# Fitting a nanobody to an archaeal RNase P protein

The target is ribonuclease P protein component 2, an archaeal subunit of the enzyme that trims precursor tRNAs. Its site comprises two helical stretches, R38 to L40 and D66 to L74, bordered by loop residues Q63, Y64 and R76 and strand residues V84 to N86.

Target sequence: MILPSSRHKKRYIYFEVISDEKVFKDEVKKGIYDTALRFLGEDGFSKAGIQIVNDNIIRVDSQYKDTMIAVLSLVRRIGEKQIVINTLKTSGSIKKLAKNEVLKKDGKRFSQ

Starting nanobody: EVQLVESGGGLVQAGGSLRLSCVASGINVRSSPIAWYRQPPGNERDWVATIAYGESRVADSVKGRFTVSRDNAKNTLYLQMNSLEPEDTATYYCWDLPRLIWGQGTLVTVSS

Predicted structure:
Amino acid sequence: MILPSSRHKKRYIYFEVISDEKVFKDEVKKGIYDTALRFLGEDGFSKAGIQIVNDNIIRVDSQYKDTMIAVLSLVRRIGEKQIVINTLKTSGSIKKLAKNEVLKKDGKRFSQ
Amino acid sequence: EVQLVESGGGLVQAGGSLRLSCVASGINVRSSPIAWYRQPPGNERDWVATIAYGESRVADSVKGRFTVSRDNAKNTLYLQMNSLEPEDTATYYCWDLPRLIWGQGTLVTVSS
């Protein structure tokens, strides 16, 4: 892997969505992006480099990891459905998080 | 320029209460998304609470014990901490989400 020396480091946030109702993956993605834009503004949103790379993994510029955790805490509703997003783990390595996500793909939500 | 100054920390017995302050300048707390974080000795920072516009959320581990509020006239955020436990011992920081600005922190020590 060859990266330009000026690239910012990335962090990956593994999260779970808790809801009494079924919530689709695209709805969750939209809710996360909308909330981030609302609370960070256009400038902060652009600098955070938010990318939802898997169903339950978000990539951000490393300096925005803590900010993004706080943003996720404010995602309370998808349409009319009430939800809670919990951050379970962060890592500089997507491979570690993707393995955990695959193990849970058809199962229940992750334990704490 | 934006500046956040935390205060109100100290030594308190388990079961006690403490109110932390975060005085802001360069922004209005009324319109700024700000979060409280804490860093226990030797550990990573943990999210504690977020307040943004008319919304707020606290971490599950402190739900029912901590509340976040603001006084717009004093441009100050508060973290009211009740029923304190030794595990709440940490340096507490407030953090301006869009600008990645935080202060020096205020130390809370809870003794048994």

Numbering runs sequentially along each chain rather than by an antibody scheme, and every replacement is in the binder. All structures and binding effects here are computed, not measured, and may be mistaken.

## CDR3 and CDR2 around the target helices

L97 in CDR3 lies against target T67 and A70, and its backbone hydrogen-bonds to T67. Would the binder be expected to bind better or worse after L97->H?

Prediction: Much worse. No reliable binding arrangement emerges. A polar ring probably suits this snug spot less well than leucine, so the starting design remains the running best.

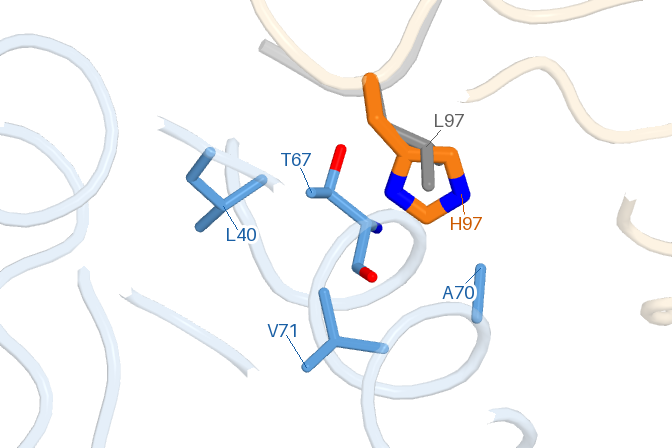
L97->H overlaid on the earlier pose near target T67 and A70, with the old side chain gray, the new one orange and target residues blue. Only one of the repeated predictions is pictured each time, with dashes for its possible hydrogen bonds; the text follows the consensus of the predictions, so the two can differ.

S56 in CDR2 only grazes target R76. Is modelled binding impaired by S56->K?

Prediction: No, it's preserved. The lysine finds no lasting contact and may simply face solvent. It is not kept.

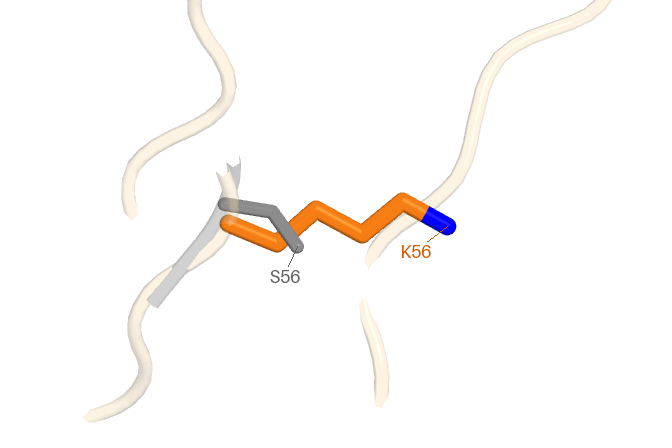
S56->K, with no target residue close enough to draw.

P98 in CDR3 brushes target F39 and L40. Say whether P98->V raises predicted binding.

Prediction: It does, and this design becomes the running best. Valine touches the same pair just as lightly, so contacts don't explain the gain. Removing proline's backbone constraint may help the loop settle.

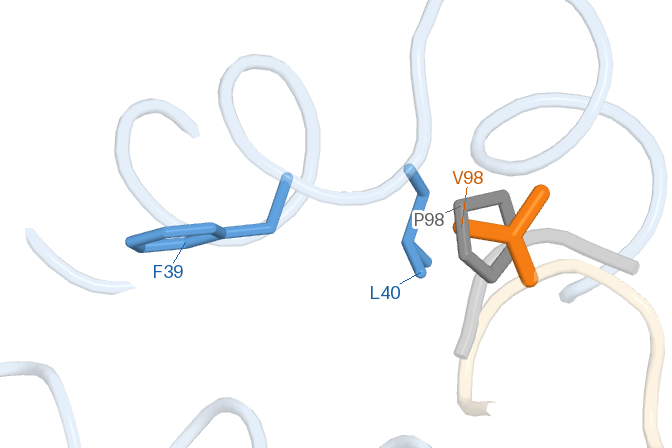
P98->V beside target F39 and L40.

E55 in CDR2 forms a salt bridge with target R38, while L100 in CDR3 rests on target Q63 and Y64. Should we expect better or worse binding after E55->Y/L100->G?

Prediction: Far worse. Tyrosine trades the salt bridge for contact with target L74 and R76, and glycine loses hold of the target. Binder W95 and L97 also shift, both losing their hydrogen bonds to target T67. Removing leucine may unseat CDR3, though either replacement could be responsible.

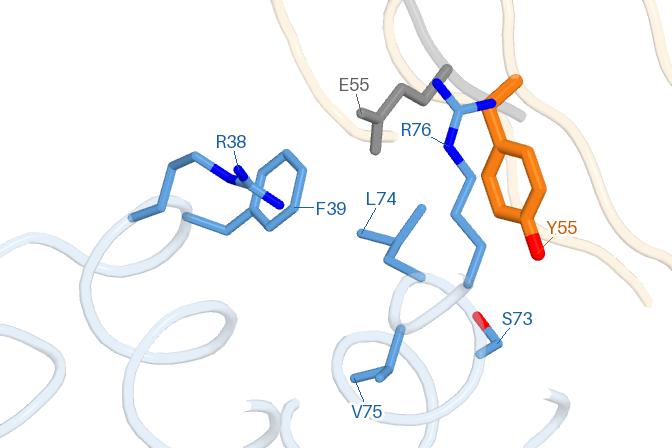
E55->Y among target R38, L74 and R76.

Now take L100 alone, still against target Q63 and Y64. Is computed binding impaired by L100->V?

Prediction: Yes, severely, and the binder's placement becomes uncertain. Valine is also hydrophobic, but it is shorter and branches next to the backbone, suggesting that this position needs leucine's reach and shape.

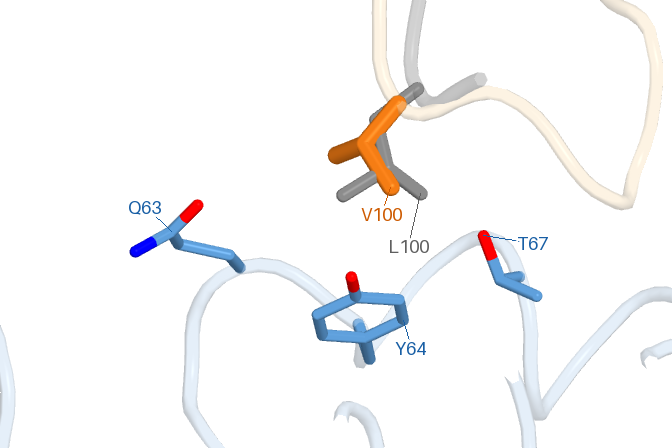
L100->V near target Q63 and Y64.

## CDR2 and its neighbors, from target F39 to N86

I34 in CDR1 has no stable target contact, and Y53 in CDR2 leans on target F39. Say whether I34->L/Y53->F raises modelled binding.

Prediction: It does, and both replacements join the running best. L34 stays out of contact, while F53 meets target R38 as well as F39. The gain comes despite losing binder E55's salt bridge to target R38 and binder D60's hydrogen bond to target N86. A less polar ring may sit better here, but L34 could also help from within the fold.

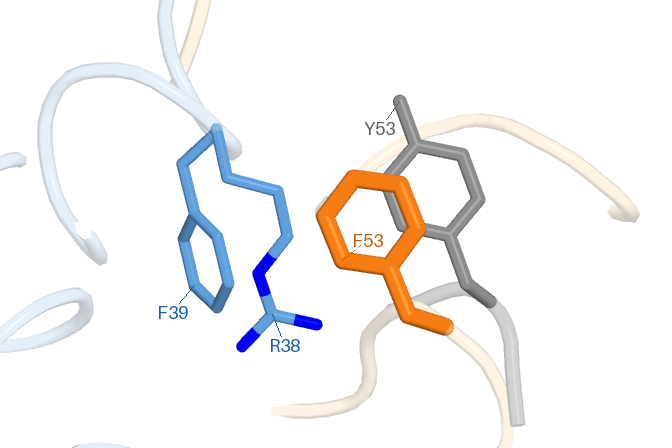
Y53->F beside target R38 and F39.

F53 now covers target R38 and F39, and E55 lies against target L74. Would predicted binding be better or worse after F53->M/E55->W?

Prediction: Worse. Methionine keeps only target F39, while tryptophan touches target L74 and R76. Binder R57 loses its hydrogen bond to the backbone of target S73, and binder T50 and V98 each lose a contact. The added bulk may displace these neighbors, or the missing ring at 53 may matter.

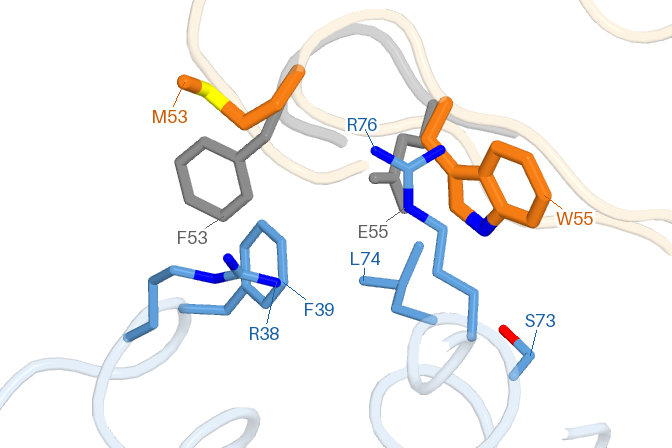
F53->M/E55->W near target R38, F39, L74 and R76.

R57 in CDR2 hydrogen-bonds to target N86 and the backbones of target S73 and I85, and lies along S73 and R76. L100 still meets target Q63 and Y64. Is expected binding impaired by R57->I/L100->K?

Prediction: Yes, heavily, with no dependable model of the complex. Isoleucine's side chain cannot donate hydrogen bonds, and lysine puts a charge where leucine was. Either could account for the loss.

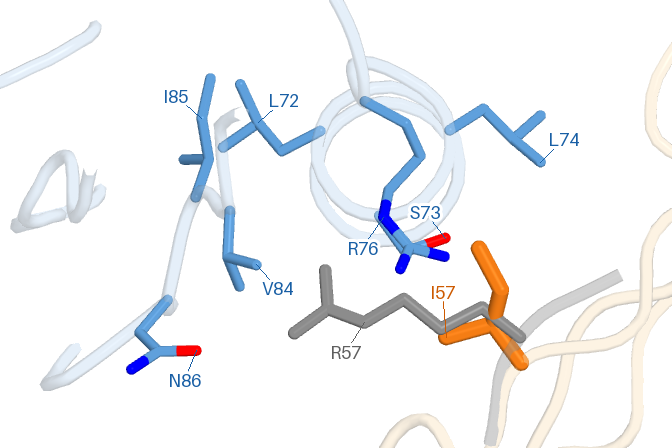
R57->I near target S73, I85 and N86.

R57 has those same partners, and V98 in CDR3 now rests on target L40. Say whether R57->W/V98->M raises computed binding.

Prediction: It doesn't; it lowers it sharply, leaving the binding geometry unresolved. Tryptophan's single side-chain donor is unlikely to replace arginine's network, although methionine may contribute to the drop.

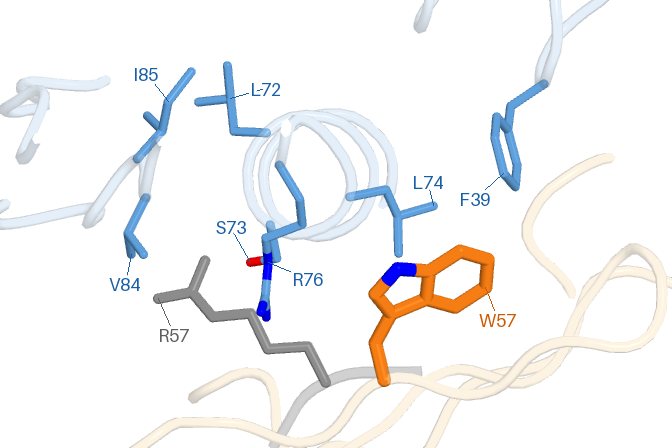
R57->W near target S73, R76 and I85.

A35, at the end of CDR1, just reaches target A70, and R57 still links target S73, I85 and N86. Would the binder be expected to do better or worse after A35->T/R57->K?

Prediction: Much worse, with no trustworthy docking. Lysine keeps the charge but lacks arginine's flat fan of donors, which may be what this site needs. Threonine could also crowd the target helix.

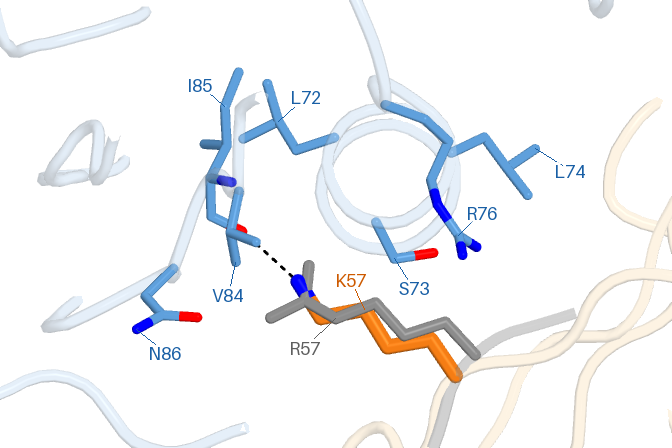
R57->K near target S73, I85 and N86.

G54 in CDR2 and R99 in CDR3 both lack persistent target contacts. Is predicted binding impaired by G54->D/R99->N?

Prediction: Not at all; it's enhanced, and the pair enters the running best. Neither new residue holds a contact, so the interface offers no direct explanation. Loop shape may matter, or a more negative binder may suit this lysine- and arginine-rich target.

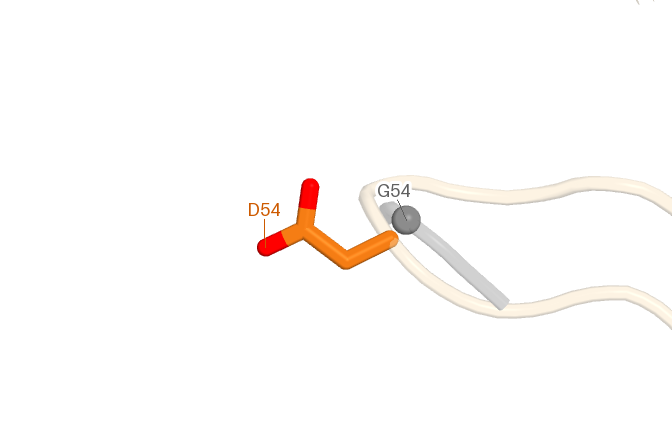
G54->D, with no target residue within drawing range.

## The face over target Y64 to L74

T50 in CDR2 sits against target A70 and L74 and hydrogen-bonds to target S73, while V98 touches target L40. Say whether T50->Y/V98->S raises modelled binding.

Prediction: It doesn't; it lowers it greatly, and no convincing complex forms. Tyrosine is probably too large for threonine's space, and serine offers target L40 little nonpolar surface. Their effects cannot be separated.

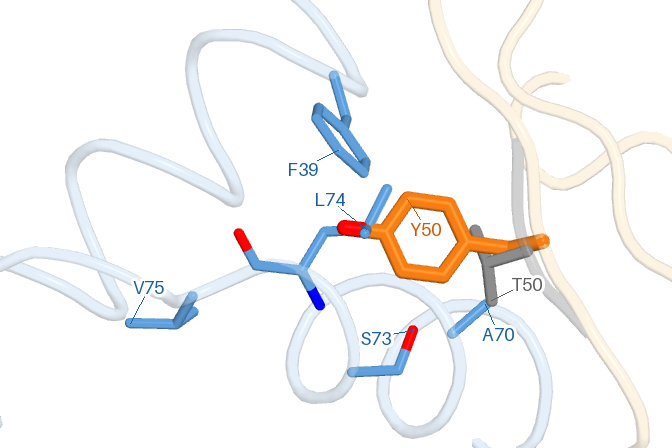
T50->Y overlaid on the earlier pose near target A70, S73 and L74.

In the running best, L100 contacts just target Y64. Should we expect better or worse binding after L100->P?

Prediction: Worse, though the drop is not drastic. Proline still touches target Y64, so lost partners are not the explanation. Its compact ring may cover the tyrosine less fully or strain the loop.

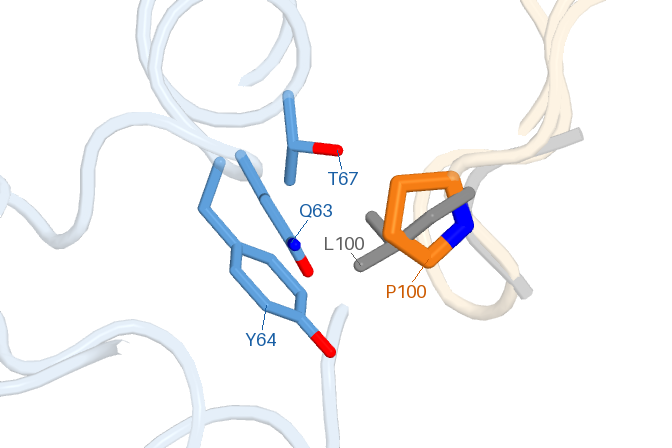
L100->P beside target Y64.

T50 meets target A70, S73 and L74, and L97 meets target T67 and A70. Is computed binding impaired by T50->M/L97->N?

Prediction: Yes, badly, and the binder has no settled position. Methionine removes the hydroxyl that bonds to target S73, while asparagine makes a hydrophobic contact polar. Both changes plausibly hurt.

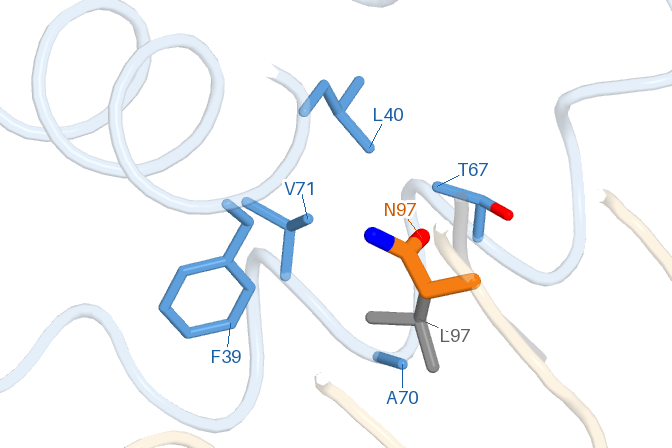
L97->N overlaid on the earlier pose near target T67 and A70.

Consider both CDR3 leucines, L97 against target T67 and A70 and L100 against target Y64. Say whether L97->I/L100->F raises predicted binding.

Prediction: It doesn't; it lowers it steeply, with no credible bound arrangement. Both positions stay hydrophobic, so shape is the likely problem, whether isoleucine's earlier branch, phenylalanine's broad ring or both.

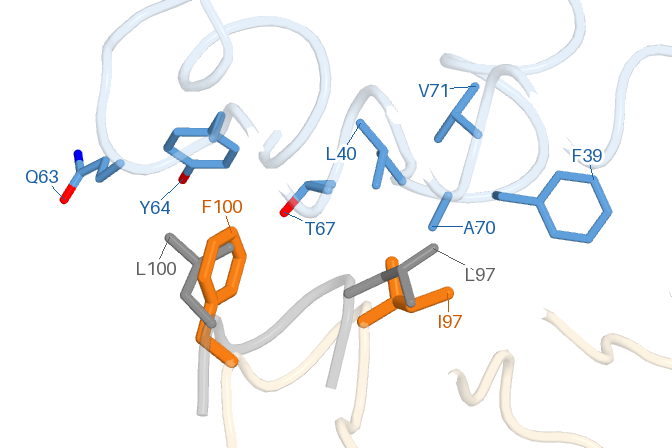
L97->I/L100->F near target Y64, T67 and A70.

W95 in CDR3 lies over target D66 and hydrogen-bonds to target T67, as does the backbone of L97, which also touches target A70. Would modelled binding be better or worse after W95->E/L97->T?

Prediction: Far worse, and the complex cannot be placed reliably. Glutamate would bring negative charge near target D66 and remove tryptophan's donor, while threonine would fill less of leucine's space. Neither can be blamed alone.

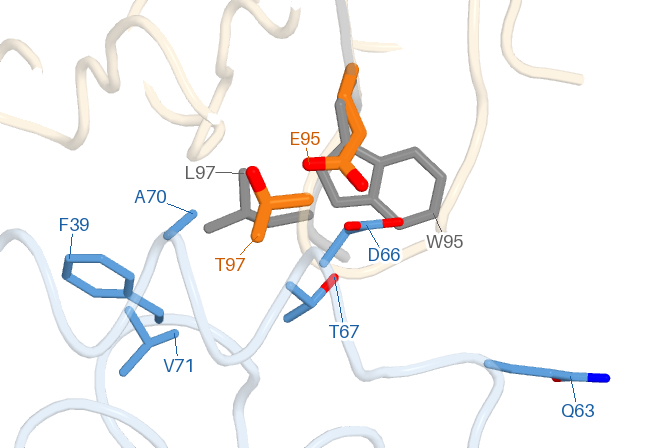
W95->E/L97->T overlaid on the earlier pose near target D66, T67 and A70.

V98 rests against target L40. Is expected binding impaired by V98->I?

Prediction: No, it's preserved. Isoleucine keeps that contact, and its extra carbon apparently adds little. Valine stays.

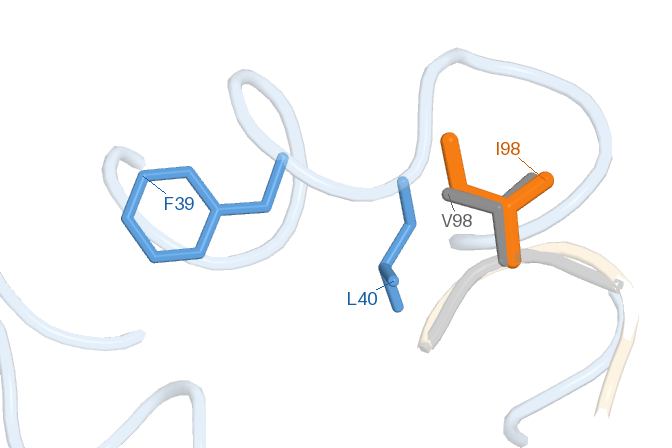
V98->I beside target F39 and L40.

## What the target favors

The best design overall carries I34->L/Y53->F/G54->D/P98->V/R99->N. It is predicted to bind far better than the start, with a confidently modelled interface.

Final nanobody: EVQLVESGGGLVQAGGSLRLSCVASGINVRSSPLAWYRQPPGNERDWVATIAFDESRVADSVKGRFTVSRDNAKNTLYLQMNSLEPEDTATYYCWDLVNLIWGQGTLVTVSS

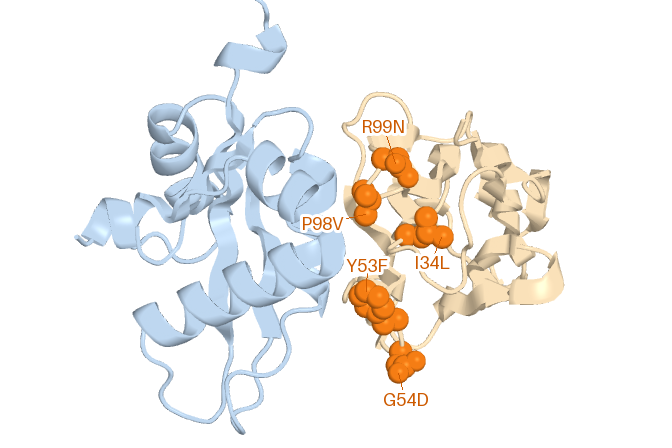
The final complex, with the target pale blue, the binder pale orange and side chains that differ from the start as orange spheres.

Along the target helix from D66 to L74, the predictions favor a close fit from the binder: tryptophan at 95 and leucine at 97 for packing and hydrogen bonds to target T67, and a small hydroxyl-bearing residue at 50 for target S73. They favor leucine at 100 against target Y64, and arginine at 57 to link target S73, I85 and N86. The evidence is firmest at 97 and 100, since 50, 57 and 95 change only in pairs. Framework residues Y37, W47 and W102 also touch this helix but go untested.

Around target R38 to L40, the predictions favor nonpolar binder side chains, with phenylalanine at 53 and valine or isoleucine at 98. Away from direct contact, D54 and N99 are favored together. They argue against polar residues at 97, bulk at 50, large aromatics at 55 and loss of the arginine at 57, at least in the combinations tried, and against assuming that another hydrophobic residue can stand in for either CDR3 leucine.